Nanobody design against a bacterial DUF6922 domain-containing protein

The site on this bacterial DUF6922 domain-containing protein posed a mixed chemical problem: a largely helical surface where leucine, isoleucine and aromatic side chains lay beside acids and lysines. A binder had to cover the nonpolar groups without stranding the charged ones. The structures and binding changes described here came from computation, and none was measured.

Target sequence: MQSNLPKNLNKYFWDTNISNLSLEKNSTYIIERLLELGDLNELEWLNKNYSKEQISKILQSSRRISPKTGNFFSIYYGIPKESLVCMKKHSI

Starting nanobody: EVQLVESGGGLVQAGGSLRLSCAASGSISSNNVMGWYRQAPGKQRVVVASITSSGSTNYSNSVKGRFTISRDNAKNTVYLQMNSLKPEDTAVYYCWLLTSEKRIYWGQGTQVTVSS

This is the structural model for those sequences.
């Protein structure tokens, strides 16, 4: 289990102490933040550290990523965009 | 802006081969992802293959071992070599490009028809 993120990712996690993040325990938080705020370099890091299945599951269930980010990564990972919570219209 | 132009589609007998090309033009950062989707009649558009500018590839299970994606970064061109073609590969094939700014560009599509 890796206990620390690379220092160059610190700029994406301004609201926490990055040394306290666990790649395993905080995977949802790390994946959501880097998908939303990172670029293709951070995507390469994510793919090296998490499986496509883990990332895809979070894309489908997350309420914390924007529709723009959801649409982009649905194409990249080959997920129907209709299956992403962030792409669904609210009925209220 | 970015334009994508596909070529190489056509009619081919089952077991045959085709090679698709897609050239991207315009203002394109060097860090991008290119790939192919396809849409069969009456079906949703689905992923076929992708390749990053660093050369990392991904394939759908239905084409793995039969299709090969490659790219020429100097020309901003992606290729799809399609071997051992089956009637179920019949579809419109769409080129796409994903930029580091989270922009998505699509080609016009090229028809591939595989006759039995």
């Amino acid at each position: 289990m890796q206990s620390n993120l690379p220092k160059n990712l610190n700029k994406y996690f301004w609201d926490t102490n990055i040394s306290n993040l666990s790649l395993e325990k905080n995977s949802t938080y790390i994946i959501e933040r880097l998908l939303e705020l990172g670029d293709l370099n951070e995507l390469e890091w994510l793919n090296k550290n998490y499986s496509k299945e883990q990332i895809s599951k979070i894309l489908q269930s997350s309420r914390r990523i924007s529709p723009k980010t959801g649409n982009f990564f649905s194409i990249y990972y080959g997920i129907p965009k209709e299956s992403l919570v962030c792409m669904k219209k609210h009925s209220i | 802006e970015v334009q994508l132009v596909e070529s190489g589609g056509g009619l081919v007998q089952a077991g045959g081969s085709l090679r698709l090309s897609c050239a991207a033009s315009g203002s394109i950062s060097s860090n991008n992802v290119m790939g192919w989707y396809r849409q069969a009649p009456g079906k949703q558009r689905v992923v076929v293959a992708s390749i990053t500018s660093s050369g990392s590839t991904n394939y759908s299970n239905s084409v793995k071992g039969r299709f090969t994606i490659s790219r020429d970064n100097a020309k901003n061109t992606v290729y799809l070599q399609m071997n051992s073609l089956k009637p179920e590969d019949t579809a419109v094939y769409y080129c796409w490009l994903l930029t580091s700014e989270k922009r998505i560009y699509w080609g016009q599509g090229t028809q591939v028809t595989v006759s039995s």

Numbering runs sequentially along each chain, without an antibody scheme. All mutations were in the binder, and each round was compared with the parent, the best design up to then.

Round 1. With Leu98 to Met and Arg103 to Asp, both in CDR3, the variant was a stronger predicted binder than the starting design. Met98 kept leucine's packing against the target's Phe72, Ile75 and Tyr76. Arg103 had only grazed target Phe72, whereas Asp103 formed a salt bridge with target Lys68, which also gained a hydrogen bond from the binder's Glu101 backbone. Charge pairing plausibly helped, though neither mutation was tested alone. This variant became the parent.

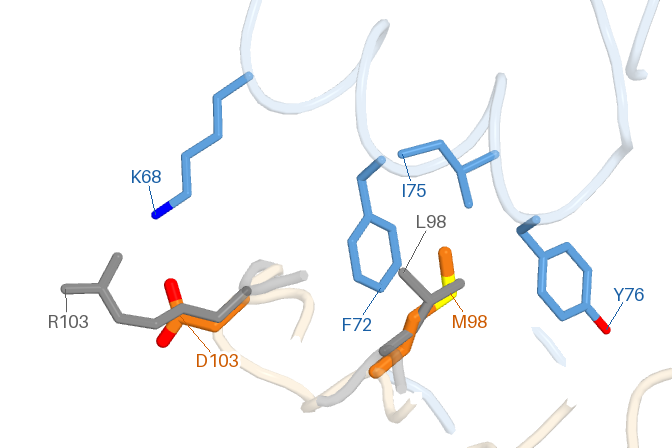
Leu98 to Met and Arg103 to Asp near target Lys68, Phe72, Ile75 and Tyr76, with old side chains gray, new ones orange and target residues blue. Only one of the repeated predictions is pictured each time, with dashes for its possible hydrogen bonds; only those that persist from model to model count as bonds in the text.

Round 2. Asn31 to Gly in CDR1, Ser54 to Leu in CDR2 and Asp103 to Ser together reduced predicted affinity. The binder gave up hydrogen bonds from position 31 to target Asn41 and from 54 to Glu44, along with the Lys68 salt bridge. Leu54 packed against target Leu40 and Asn41, apparently too little compensation. The parent stayed.

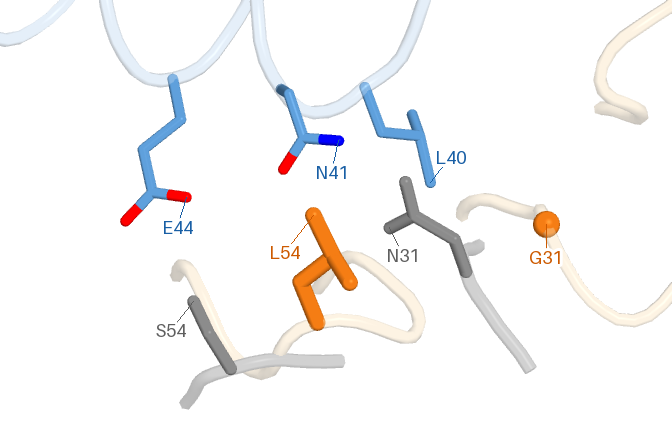
Ser54 to Leu and Asn31 to Gly near target Leu40, Asn41 and Glu44.

Round 3. Lys102 to Arg and Ile104 to Phe, both in CDR3, yielded a far looser predicted binder. In the parent, Lys102 hydrogen-bonded to the backbone of target Leu35 and Glu36 while lying against Thr69, Phe72 and Phe73, and Ile104 rested on Phe72 and Ile75. The variant could not be placed reliably, so crowding by the larger side chains remained conjecture.

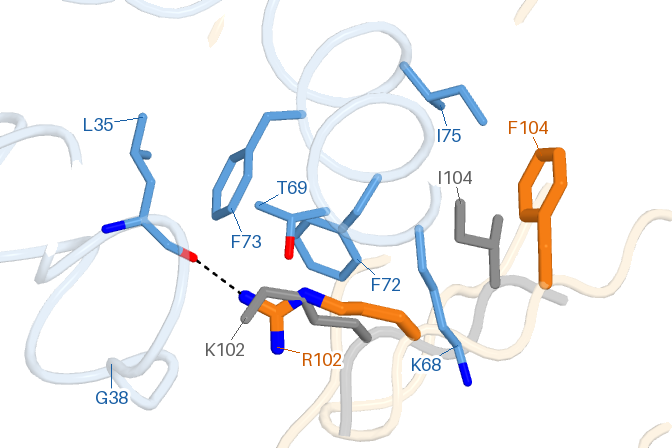
Lys102 to Arg and Ile104 to Phe near target Leu35, Phe72, Phe73 and Ile75.

Round 4. Following Asp103 to Glu and Ile104 to Pro, the target was expected to be bound worse than by the parent. Glu103 kept the charge but hardly reached target Lys68, suggesting that side-chain length mattered. Pro104 retained target Ile75 but lost Phe72, and may also have strained the loop.

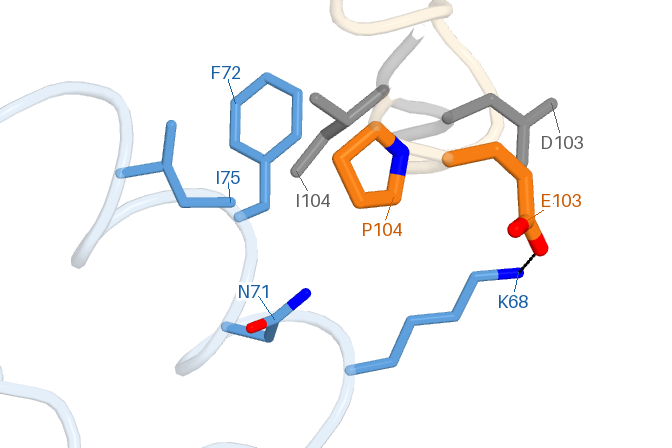
Asp103 to Glu and Ile104 to Pro near target Lys68, Phe72 and Ile75.

Round 5. With Lys102 to Tyr and Ile104 to Leu, computed binding went down sharply. Tyr102 traded the backbone hydrogen bonds to target Leu35 and Glu36 for bonds to Gly38 and Asp39, while Leu104 lost Phe72 and only brushed Ile75. Tyrosine made ample contact, but probably could not replace a positive charge directed at backbone carbonyls.

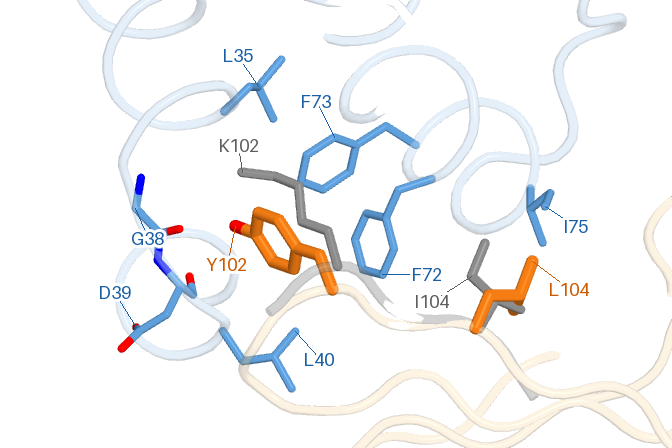
Lys102 to Tyr and Ile104 to Leu near target Gly38, Asp39, Phe72 and Ile75.

Round 6. The variant with Asn31 to Arg, Lys102 to Met and Ile104 to Val was a far weaker predicted binder than the parent. Arg31 exchanged contacts with target Leu40 and Asn41 for a salt bridge to Asp39, and Val104 lost Phe72. Met102 preserved lysine's packing without its hydrogen bonds, hinting that the amino group mattered.

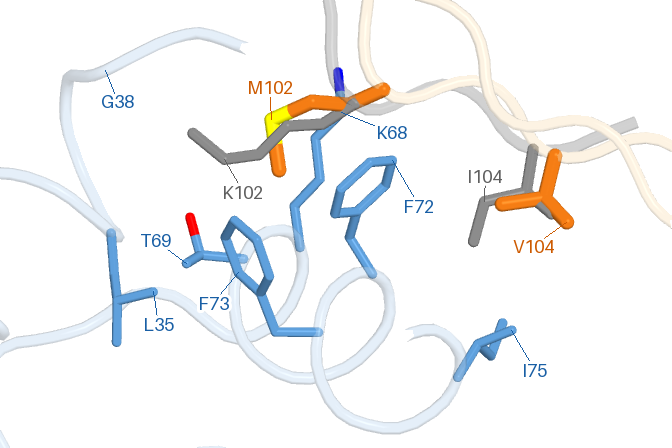
Lys102 to Met and Ile104 to Val near target Leu35, Thr69, Phe72 and Ile75.

Round 7. Met98 to Leu with Ile104 to Phe greatly reduced modelled affinity. Leu98 touched the same target residues as methionine, but Phe104 held only Ile75. The binder's framework Tyr37 lost its packing and hydrogen bond to Ile75, so the ring may have disturbed the neighboring fit.

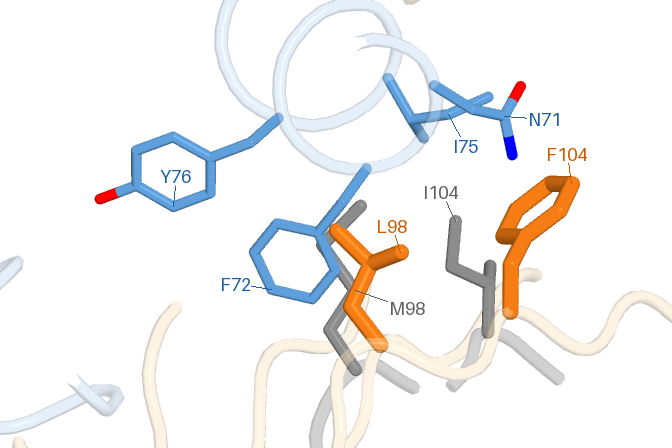
Met98 to Leu and Ile104 to Phe near target Phe72, Ile75 and Tyr76.

Round 8. Asn32 to Ser in CDR1 and Ile104 to Arg yielded a much looser predicted binder. Asn32 had scarcely met target Leu40, making the charge introduced beside Phe72 and Ile75 the likelier cause. No dependable complex emerged to check this.

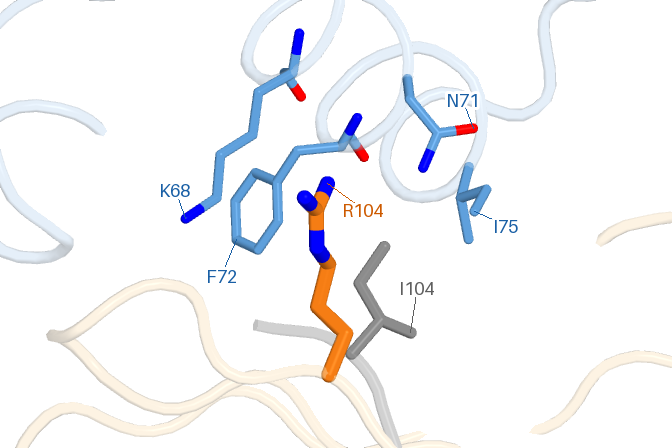
Ile104 to Arg, laid onto the parent's pose, near target Lys68, Asn71, Phe72 and Ile75.

Round 9. After Val33 to Ile in CDR1 and Asn58 to Phe in CDR2, the target was predicted to be bound better than by the parent. Ile33 kept valine's partners, target Leu40 and Tyr76, and its extra carbon may have filled the space more snugly. Phe58 just reached target Lys52, where asparagine had made no lasting contact. These small differences did not clearly explain the gain. Both mutations were carried forward.

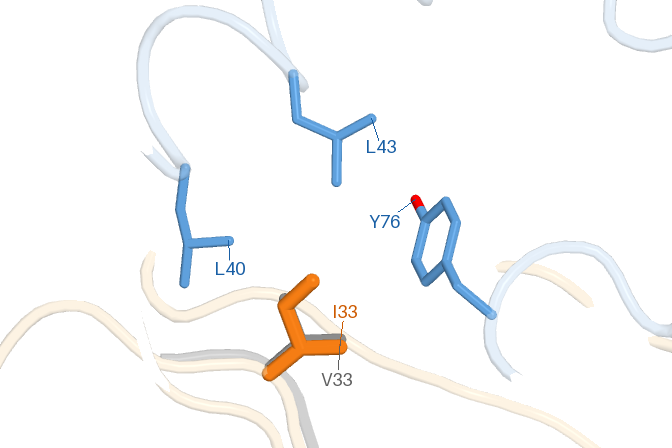
Val33 to Ile near target Leu40, Leu43 and Tyr76.

Round 10. With Thr52 to Ser in CDR2 and Ile104 to Thr, predicted binding stayed about level. Ser52 kept the hydrogen bond to target Glu44 but not the packing. Thr104 only skimmed target Phe72 and Ile75, so reduced packing here was probably not the whole reason for earlier losses. The parent was retained.

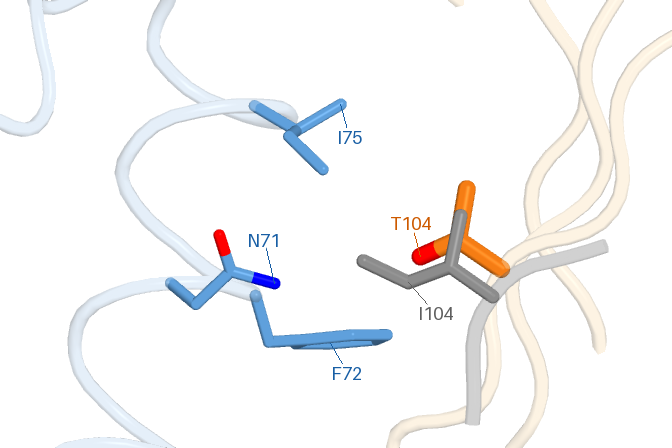
Ile104 to Thr near target Asn71, Phe72 and Ile75.

Round 11. The variant with Ser54 to Asp, Phe58 to Ile and Ile104 to Trp was a much weaker computed binder. Asp54 replaced a hydrogen bond to target Glu44 with a likely repulsion between acids. Ile58 found target Tyr76 and Tyr77, but Trp104 lost Phe72, and the binder's Tyr37 again lost its hydrogen bond to Ile75.

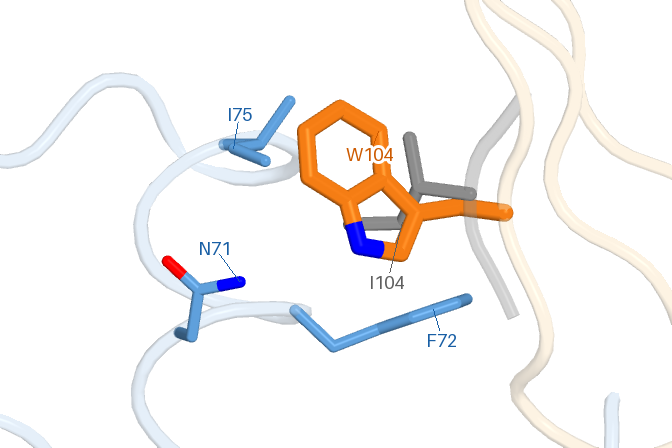
Ile104 to Trp near target Asn71, Phe72 and Ile75.

Round 12. Met98 to Lys and Ser100 to Thr, both in CDR3, lowered predicted affinity greatly. Ser100 had been marginal to target Asp39 and Leu40, whereas Met98 lay against Phe72, Ile75 and Tyr76. Burying a charge there would probably be costly, although the variant's placement was too uncertain to show it.

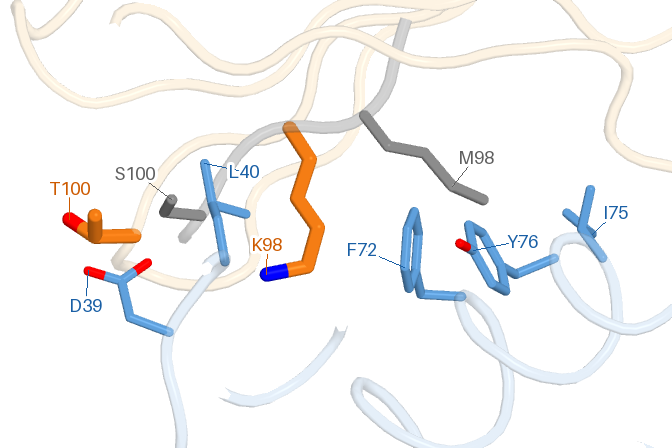
Met98 to Lys and Ser100 to Thr near target Asp39, Leu40, Phe72, Ile75 and Tyr76.

Round 13. Ser100 to Tyr and Asp103 to His yielded a looser modelled binder. Tyr100 gained packing against target Asp39, but His103 merely grazed Phe72. Losing the Lys68 salt bridge was a plausible cause, as in rounds 2 and 4.

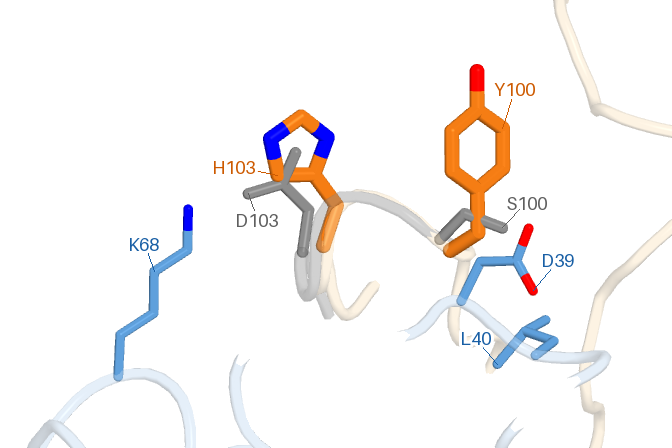
Ser100 to Tyr and Asp103 to His near target Asp39, Leu40 and Lys68.

Round 14. Following Asn31 to Ile and Ile33 to Val, the target was expected to be bound far worse. Ile31 lost both the hydrogen bond to target Asn41 and the packing on Leu40, while Val33 kept Tyr76 but lost Leu40. CDR1 had apparently released that part of the site.

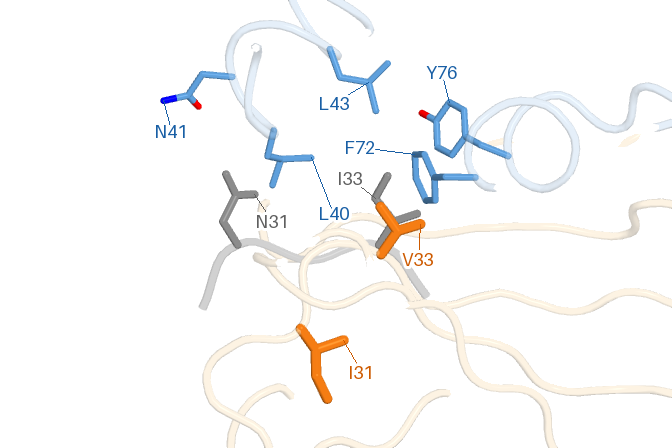
Asn31 to Ile and Ile33 to Val near target Leu40, Asn41 and Tyr76.

Round 15. With Thr52 to Ser and Ser56 to Phe in CDR2, plus Ser100 to Asn, predicted binding went up. Positions 52 and 56 both gave up hydrogen bonds to target Glu44, and Phe56 packed against Asn47 instead. Asn100 turned a marginal contact into packing on target Asp39 and Leu40, with a hydrogen bond to the Leu40 backbone. The new contacts presumably outweighed the losses, and all three mutations entered the parent.

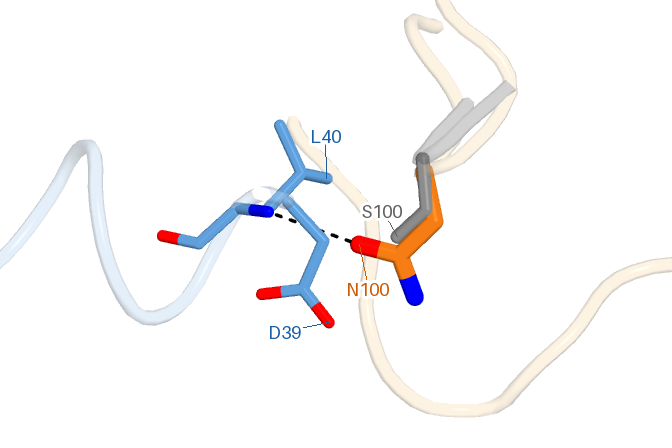
Ser100 to Asn near target Asp39 and Leu40.

Round 16. The variant with Ser50 to Met and Ser54 to Arg in CDR2, plus Thr99 to Phe in CDR3, was a far weaker predicted binder. Met50 turned a light touch on target Tyr76 into packing, but Arg54 lost the Glu44 hydrogen bond and Phe99 lost threonine's slight contact with Leu40 and Phe72. The binder shifted, perhaps because of the added bulk, losing packing at Phe56, Phe58 and Asn100.

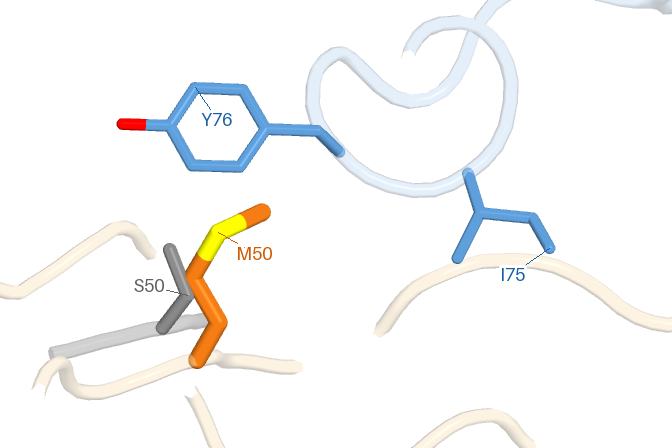
Ser50 to Met near target Ile75 and Tyr76.

The best design came from round 15 and carried the mutations of rounds 1, 9 and 15. It had a confidently modelled interface and was predicted to bind far better than the start.

Final nanobody: EVQLVESGGGLVQAGGSLRLSCAASGSISSNNIMGWYRQAPGKQRVVVASISSSGFTFYSNSVKGRFTISRDNAKNTVYLQMNSLKPEDTAVYYCWLMTNEKDIYWGQGTQVTVSS

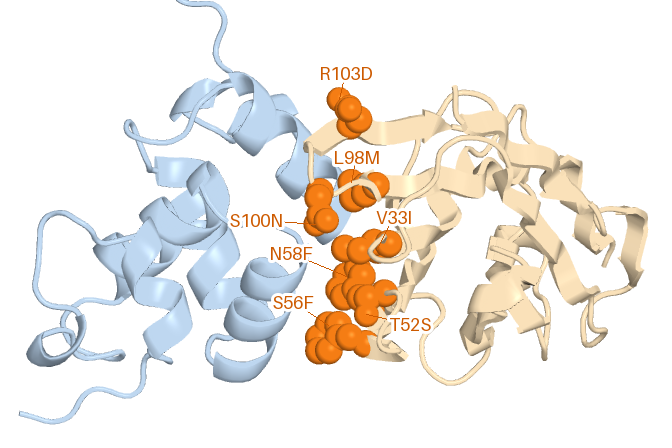
The final complex, with the target pale blue, the binder pale orange and side chains differing from the start as orange spheres.

Because mutations always came in groups, preferences at single positions remained inferences. The predictions favored covering target Leu40, Phe72, Ile75 and Tyr76 with medium-sized nonpolar side chains: binder Ile33, Met98 and Ile104, supported at Ile75 by framework Tyr37 and Trp106. Threonine appeared tolerable at 104, and phenylalanines at 56 and 58 suited the margin by target Asn47 and Lys52.

Around that core, the predictions favored specific polar partners: binder Lys102 for the target's Leu35 and Glu36 backbone, Asp103 for Lys68, Asn31 for Asn41, Ser54 for Glu44 and Asn100 for the Leu40 backbone. They argued against replacing Lys102 or Asp103, even with the same charge, and against a positive charge at 98 or 104, an aromatic ring at 104, or a bulky or acidic side chain at 54.